Mutations in a minibinder designed against alkylhydroperoxidase

The chosen site on Corynebacterium alkylhydroperoxidase poses a problem of mixed chemistry. Its helices display alanine, valine and methionine side chains close to aromatic and charged ones, so a binder has to cover nonpolar surface without depriving nearby polar groups of water or other partners.

Target sequence: MSIETSKTFQAAMMAADVASRGLSTRERLIVQITASRINGCTYCIDMHTEEAEDEGIDIAPVDAREELIVRFTEMGTRLADGADDAPIDEALSVLGEEDTANLIAAVAVINAWNRVGRLAGGCSSC

Starting minibinder, 87 residues: EDLEGLSEEELEDAMEEAVMEEADELFEDGDYSPEELFAAFYEFVEVFSRYYDVFKKKGFIPDSDNKPFFYYHHFRLYLRKFNKKKQ

Co-folded model of the target and the binder:
Amino acid sequence: MSIETSKTFQAAMMAADVASRGLSTRERLIVQITASRINGCTYCIDMHTEEAEDEGIDIAPVDAREELIVRFTEMGTRLADGADDAPIDEALSVLGEEDTANLIAAVAVINAWNRVGRLAGGCSSC
Amino acid sequence: EDLEGLSEEELEDAMEEAVMEEADELFEDGDYSPEELFAAFYEFVEVFSRYYDVFKKKGFIPDSDNKPFFYYHHFRLYLRKFNKKKQ
Repeated sequence: MSIETSKTFQAAMMAADVASRGLSTRERLIVQITASRINGCTYCIDMHTEEAEDEGIDIAPVDAREELIVRFTEMGTRLADGADDAPIDEALSVLGEEDTANLIAAVAVINAWNRVGRLAGGCSSC
Repeated sequence: EDLEGLSEEELEDAMEEAVMEEADELFEDGDYSPEELFAAFYEFVEVFSRYYDVFKKKGFIPDSDNKPFFYYHHFRLYLRKFNKKKQ
């Protein structure tokens, strides 16, 4: 059974999504797909993988900046147990404040969509 | 109604047209207040909700449907197309 979230919540999530798009398309897709794989959101994985394919983007990290983005996303998605905050300091040093803020927003928003996808679920018996 | 006779592709096109008309009115040049952005996206959700019901009635919705992601999927597609048209 799928649960419909309220229209006001959906509109707010769409606005947050737009506000979180300060990264390049490639960097955003790296964040979106990485987080979605960790959280097991099949809808999110499929949607963002399809966009990457349409844009001709292979999201495998190709340099130290992108590897940092992956590590930051993994840490920001798992959050639990407070294991290692090193990516946060590294992001400020390597990416600067503006790009780090954009990365934070992208991580937060995709994680929210991952929760919606996993918790709302599809209803195959409806 | 007129939508009942449309193929899946024609229905997709009709929904896109309805959303793009809303986008043209709401994404004019200039800054938007948070209230204006929220109102615009609420209207997109209203369009998606109407068309979702038609898609479902006609059997175009897969068994694993996820209504919030039907909205999000199309929102993303149309935002990408709208941005390309402004180039």

The starting binder laid its second helix along the target from Lys7 to Val18, while its third helix reached across to target Tyr43, Met47 and Trp113. All structures, and every gain, loss or lack of change in binding, were estimated by computation rather than measured.

Mutant 1. For H73Y, predicted binding to the target was higher than that of the starting design. Both histidine and tyrosine at this third-helix position rested on target Met47, and the larger ring may have suited the flexible methionine better. Salt bridges also appeared from binder Arg76 and Lys84 to target Asp17 and Glu55, respectively, so the benefit may have been partly indirect, although Arg76 also approached the like-charged target Arg28. H73Y was kept.

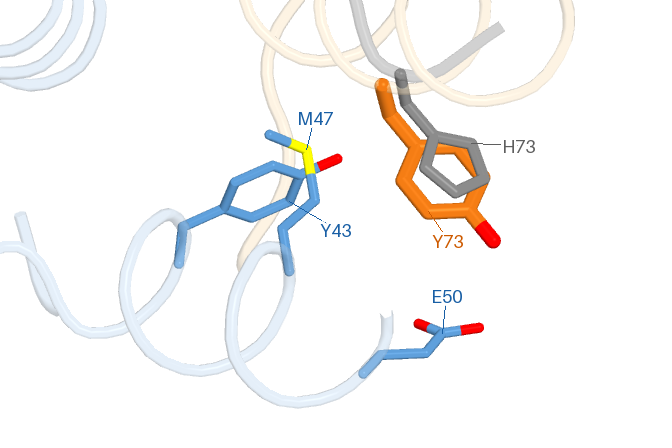
H73Y beside target Tyr43, Met47 and Glu50, with the old side chain in gray, the new one in orange and target residues in blue. Here and below, any dashes link polar atoms that lie close in one sampled model; a bond that most other predictions lack is treated as absent in the text.

Mutant 2. After S49D and F69D, computed binding was on par with that of the best design so far. In the third helix, Asp69 retained target Tyr43 but gave up the phenyl ring's contacts with Gly117 and several cysteines. In the second helix, Asp49 formed a salt bridge to target Lys7, which serine had only grazed, while lying near the like-charged Glu4. The effects may have offset each other, and neither mutation was kept.

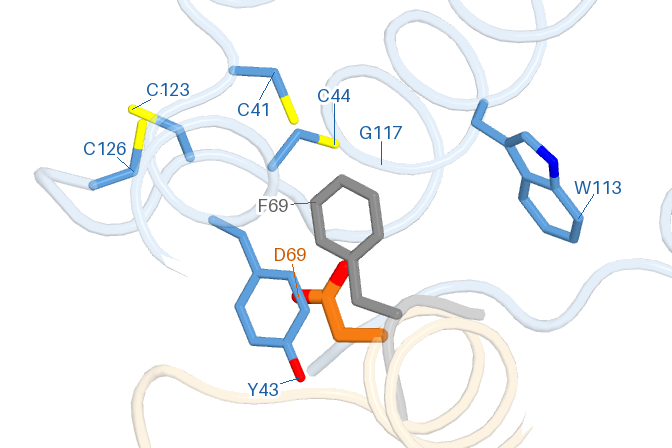
F69D with target Cys41, Tyr43, Cys44 and Gly117.

Mutant 3. F41Y was flagged for a possible loss of predicted affinity. Like phenylalanine, tyrosine at this second-helix position covered target Ala11, Met14, Ala15 and Val18, so the contacts did not explain the loss. Placing a hydroxyl against this nonpolar patch may have carried a desolvation cost. Phe41 stayed.

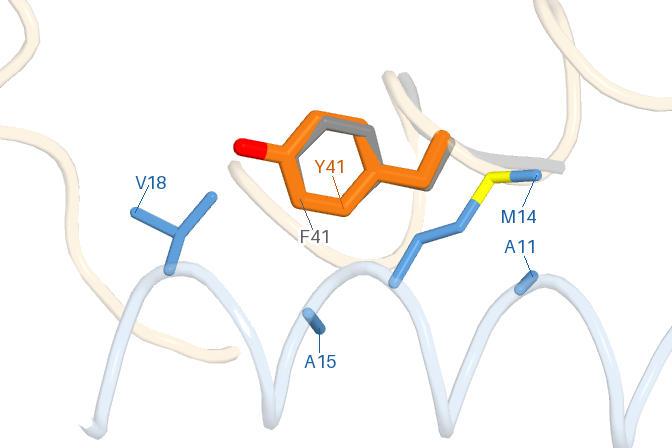
F41Y with target Ala11, Met14, Ala15 and Val18.

Mutant 4. Following F69W, the binder was predicted to bind more strongly than the best design so far. Tryptophan preserved the contacts with target Cys41, Tyr43 and Gly117, exchanged those with Cys44, Cys123 and Cys126 for Arg118 and Gly122, and hydrogen-bonded to the backbone of Trp113. An indole offers both a broad face and an NH donor, which plausibly suited this glycine-rich region with its accessible backbone. F69W was carried forward.

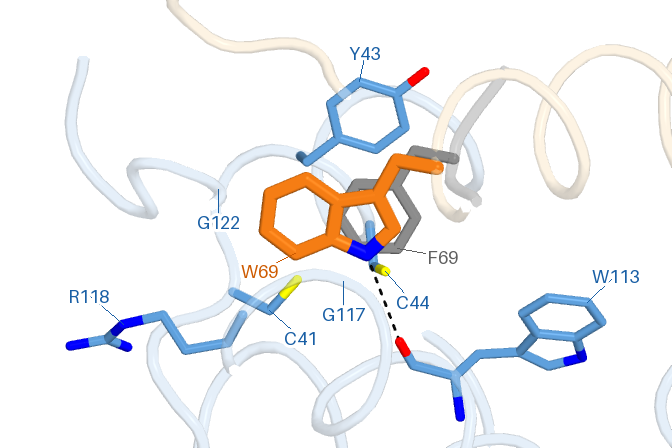
F69W with target Tyr43, Trp113, Gly117, Arg118 and Gly122.

Mutant 5. Next to the best design so far, the F38G mutant was modelled as binding worse. Phe38, in the second helix, had covered target Thr8, Ala11 and Ala12, whereas glycine scarcely reached Ala11 and Ala15. Such small target residues probably need a large partner to fill the space between the helices, and glycine also tends to destabilize a helix. The mutation was dropped.

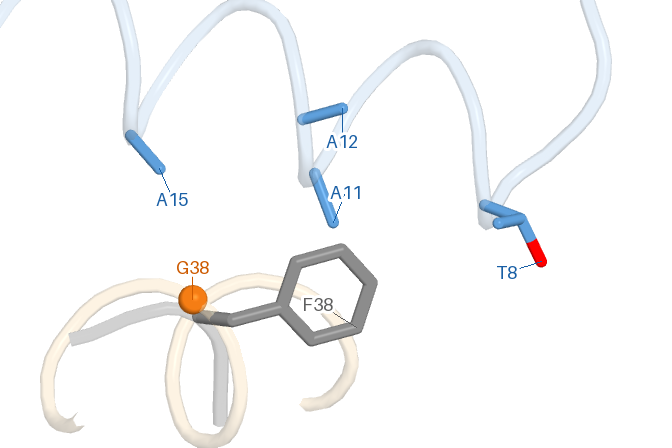
F38G with target Thr8, Ala11, Ala12 and Ala15.

Mutant 6. Together, F41Y and D65V were expected to leave the binder far less able to bind. Tyr41 hydrogen-bonded to target Gln10 but left Ala15 and Val18. In the binder's loop, Val65 lost the hydrogen bond and close packing that aspartate had made with target Tyr43. Because F41Y alone had cost less, the loop mutation probably added to the damage. Neither was kept.

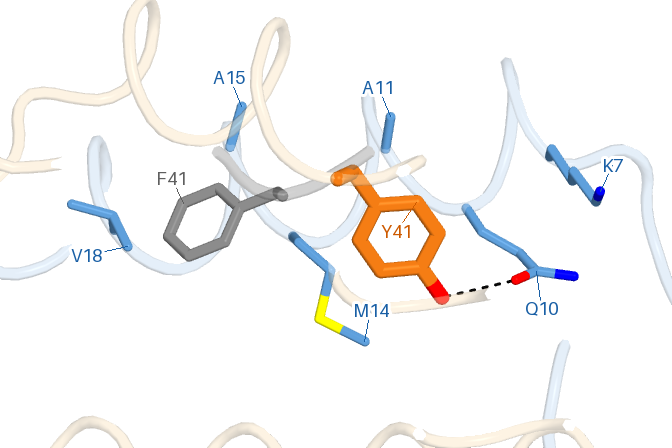
F41Y with target Gln10, Ala11, Met14, Ala15 and Val18.

Mutant 7. For N66D, computed binding was lower. The loop asparagine had hydrogen-bonded to the backbone of target Gly117, whereas aspartate lay against Ser2 instead. Binder Trp69 also lost its hydrogen bonds to target Tyr43 and Trp113. A carboxylate cannot replace an amide as a donor, which may have loosened this whole segment. Asn66 was retained.

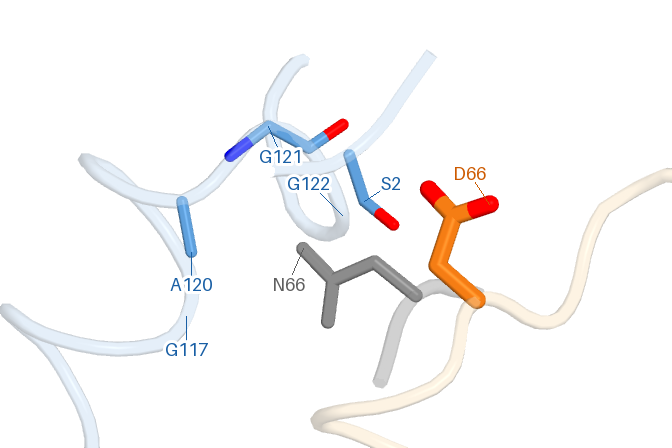
N66D with target Ser2, Gly117, Ala120 and Gly121.

Mutant 8. Predicted binding after F75G was far worse than that of the best design so far. Phe75 had extended from the third helix onto target Met14, Asp17 and Val18. The mutant could not be placed reliably on the target, so its contacts were unknown, but lost packing and a more flexible helix were both plausible causes. It was discarded.

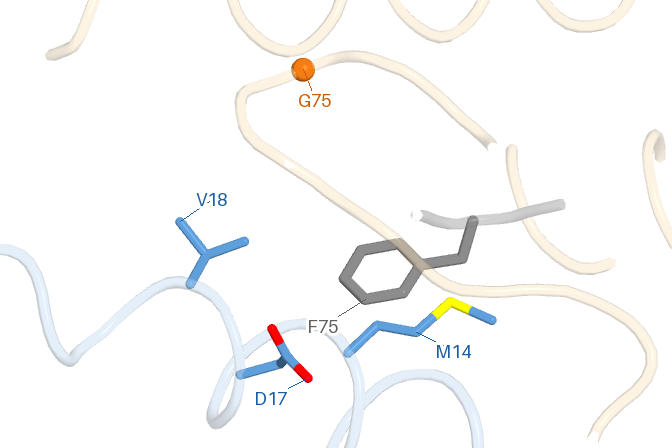
F75G, laid onto the earlier design's pose, with target Met14, Asp17 and Val18.

Mutant 9. The pair F38W and V45D was flagged for a possible large loss of predicted affinity. Phe38 had contacted target Thr8, Ala11 and Ala12, and Val45, also in the second helix, had sat among Lys7, Gln10, Ala11 and Met14. No trustworthy arrangement of the mutant complex emerged. A buried charge or an oversized ring could have been responsible, and both mutations were dropped.

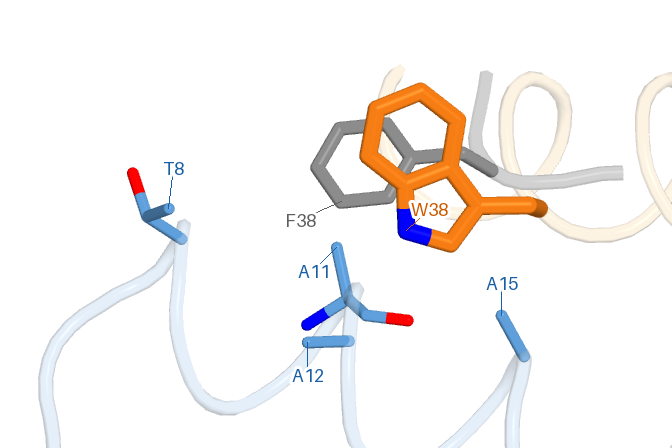
F38W with target Thr8, Ala11, Ala12 and Ala15.

Mutant 10. Following F41H, the binder was computed to bind more weakly. Histidine still met target Ala11, Met14 and Ala15 but no longer reached Val18. Taken with F41Y, this suggested that the patch preferred a wholly nonpolar ring, and Phe41 again stayed.

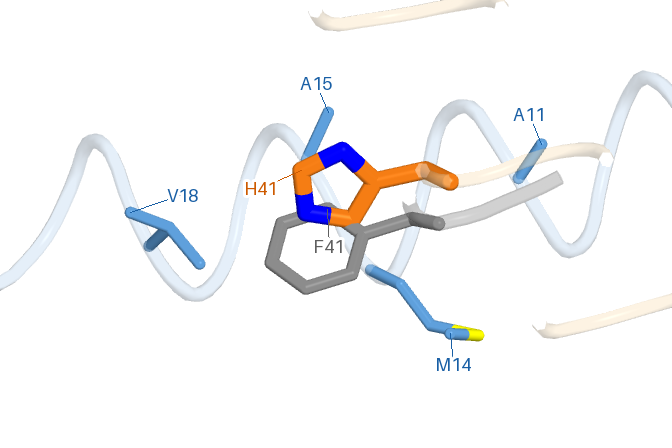
F41H with target Ala11, Met14, Ala15 and Val18.

Mutant 11. Compared with the best design so far, the R76N mutant was predicted to bind better. Arg76, in the third helix, had formed salt bridges with target Asp17 and Glu51 but lay near the positive Arg28. Asparagine instead hydrogen-bonded to target Arg21, against which binder Leu79 now settled, and binder Arg80 paired with target Glu55. Relief of repulsion and these new contacts apparently outweighed the loss of the old bridges and of the bond from binder Trp69 to target Trp113. R76N was kept.

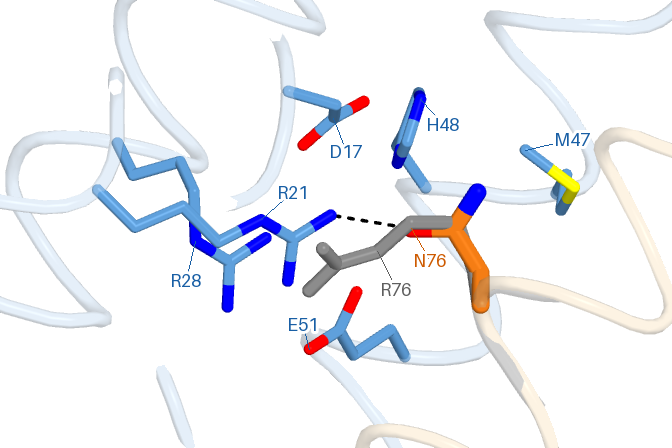
R76N with target Asp17, Arg21, Arg28 and Glu51.

Mutant 12. F75M was expected to leave the binder less able to bind. Methionine maintained contact with target Met14 and Asp17 but lost Val18, and binder Leu79 came away from target Arg21. A flexible chain seemed to cover this surface less well than a flat ring, and the mutation was not adopted.

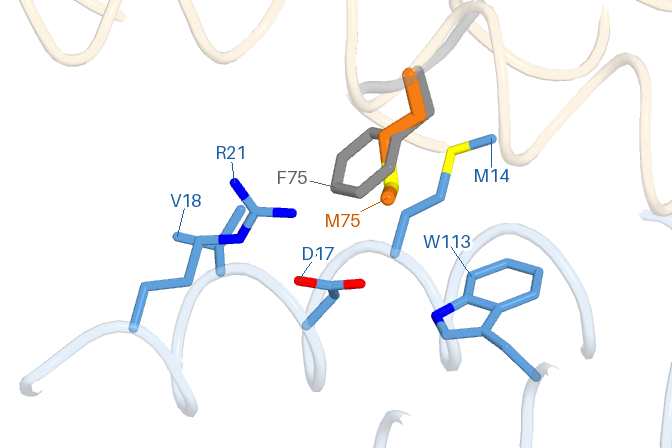
F75M with target Met14, Asp17, Val18 and Arg21.

Mutant 13. For L37F, modelled binding was far lower. Leucine at this second-helix position had touched target Ala15, and phenylalanine added Val18, while binder Tyr71 lost its hydrogen bond to target Glu4. These modest changes did not account for so large a loss, although the ring may have crowded its neighbours. Leu37 stayed.

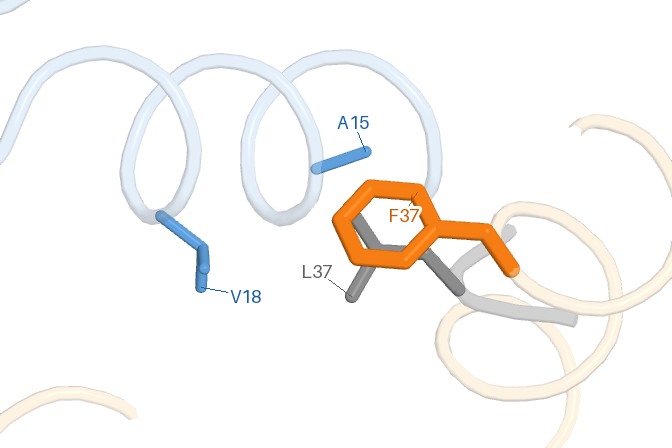
L37F with target Ala15 and Val18.

Mutant 14. After F38Y and Y52N, both in the second helix, predicted binding was far worse than that of the best design so far. Tyr38 covered the same target residues as phenylalanine, and position 52 merely brushed target Ser2 before and Glu4 after. Binder Asp65, however, lost its hold on target Tyr43. A buried hydroxyl or a disturbed loop might have contributed, but neither mutation was tested alone. Both were discarded.

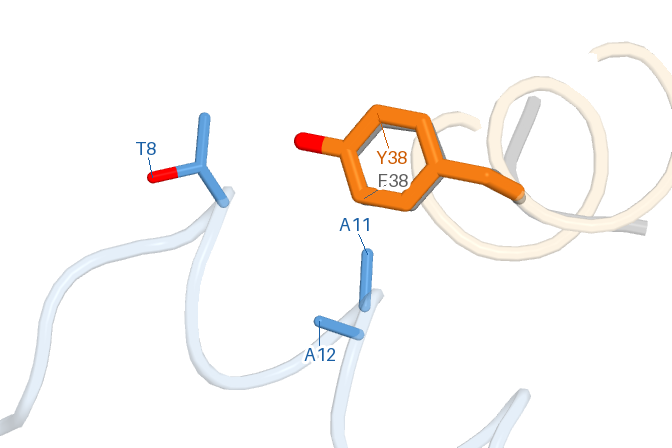
F38Y with target Thr8, Ala11 and Ala12.

Mutant 15. V45I with E46T was flagged as possibly neutral for predicted affinity. Isoleucine met the same target residues as valine, namely Lys7, Gln10, Ala11 and Met14. Next to it, threonine replaced the glutamate's salt bridge to target Lys7 with a hydrogen bond. Preserving nonpolar packing beside a polar partner for the lysine may have sufficed. Neither mutation was carried forward.

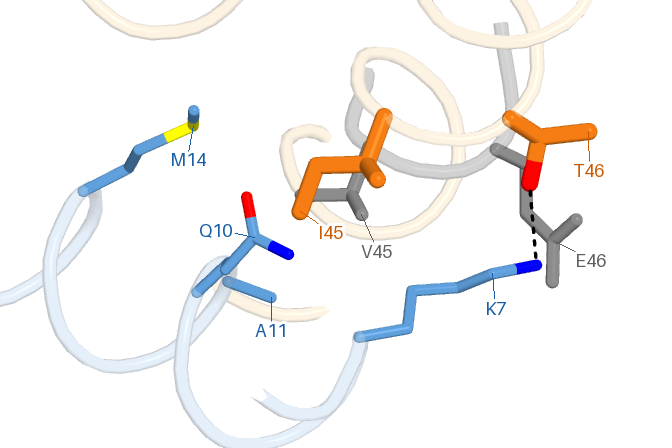
V45I and E46T with target Lys7, Gln10, Ala11 and Met14.

Mutant 16. Following Y32I, the binder was computed to bind about as strongly as before. The loop tyrosine had only skimmed target Val18, and isoleucine made no consistent contact, so there was probably little to lose at this peripheral position. Tyr32 remained.

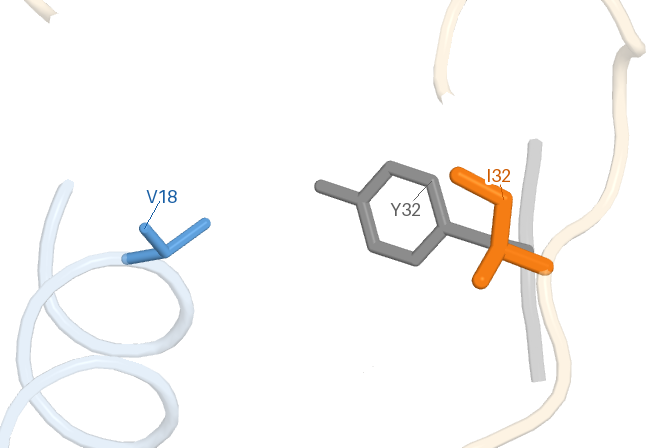
Y32I with target Val18.

Mutant 17. Relative to the best design so far, the F75I mutant was predicted to bind far worse. Isoleucine reached target Met14 but neither Asp17 nor Val18, and binder Leu79 lost target Arg21. As with methionine, hydrophobicity alone appeared insufficient, and the shorter, branched side chain covered still less. The mutation was dropped.

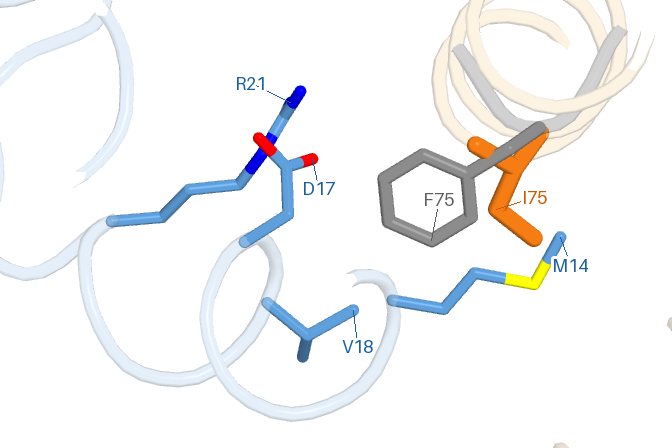
F75I with target Met14, Asp17, Val18 and Arg21.

Mutant 18. Together, D65E and F75Y were expected to leave the binder far better able to bind. Glu65 preserved the aspartate's hydrogen bond and packing with target Tyr43. Tyr75 kept the ring on target Met14, Asp17 and Val18 and added hydrogen bonds to Asp17 and the Val18 backbone. Binder Lys84 gained a salt bridge to target Asp54, while binder Arg80 lost those to Glu51 and Glu55. The well-partnered hydroxyl offered a plausible explanation, but the two mutations' contributions could not be separated. Both were kept.

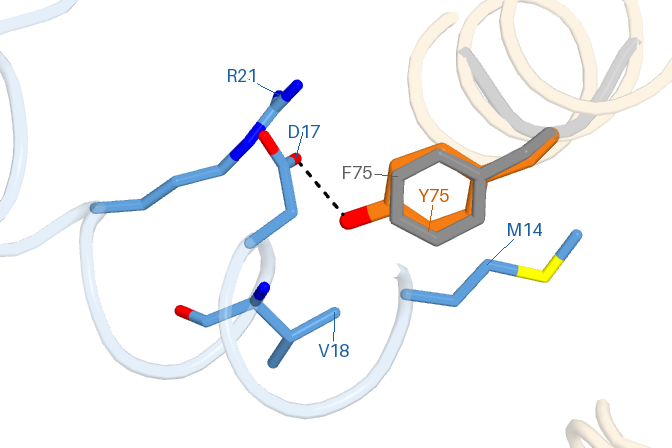
F75Y with target Met14, Asp17, Val18 and Arg21.

Mutant 19. For K67Y, predicted binding was far lower. Lys67, at the start of the third helix, had formed a salt bridge with target Glu4 and a backbone hydrogen bond to Ser2. Tyrosine still lay against Glu4 but made neither interaction, suggesting that a positive charge helped secure the target's amino-terminal segment. Lys67 was retained.

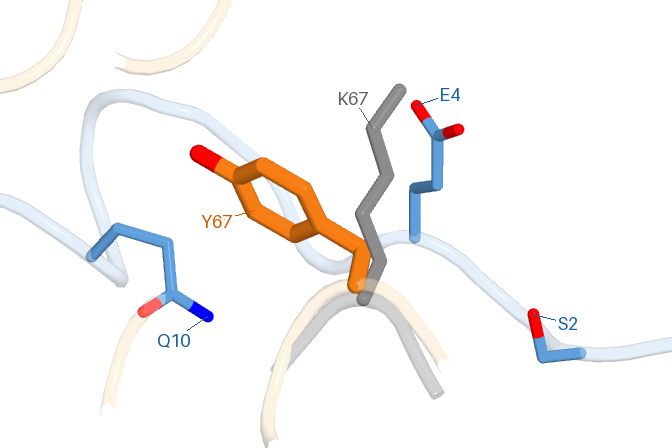
K67Y with target Ser2, Glu4 and Gln10.

The best design overall was mutant 18, which carried D65E, F69W, H73Y, F75Y and R76N. It was predicted to bind far better than the starting design, and its interface was modelled with confidence.

Final sequence: EDLEGLSEEELEDAMEEAVMEEADELFEDGDYSPEELFAAFYEFVEVFSRYYDVFKKKGFIPDSENKPWFYYYHYNLYLRKFNKKKQ

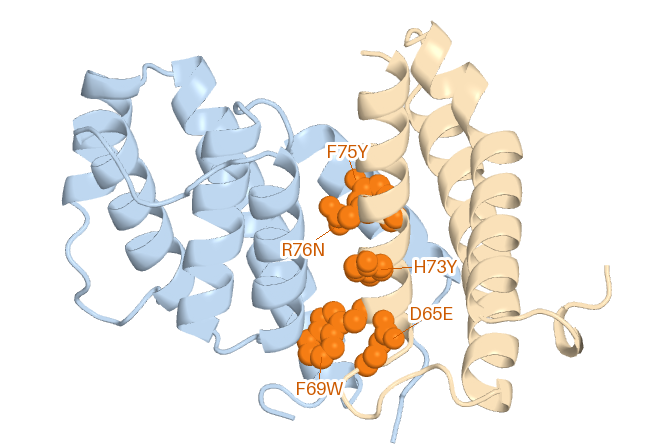
The final complex, with the target in pale blue, the binder in pale orange and side chains that differ from the start as orange spheres.

On the target's helical face from Thr8 to Val18, the predictions favored nonpolar side chains of matched size, supplied by binder Leu37, Phe38, Phe41 and Val45. They disfavored phenylalanine at 37, glycine at 38 and polar rings at 41. Larger rings at 38 and aspartate at 45 also fared poorly, though only double mutants tested them. At binder position 75, they favored an aromatic ring spanning target Met14, Asp17 and Val18 over glycine, methionine or isoleucine, and the best design used a tyrosine whose hydroxyl had polar partners.

Elsewhere on the binder, the predictions favored tryptophan at 69 against target Tyr43 and Gly117, tyrosine at 73 on target Met47, and neutral asparagine over arginine at 76, near the target's own arginines. They also favored keeping an acidic hydrogen-bond acceptor at 65 for target Tyr43, an amide donor at 66 for the Gly117 backbone and a positive charge at 67 for Glu4, and avoiding replacements that removed these polar pairings.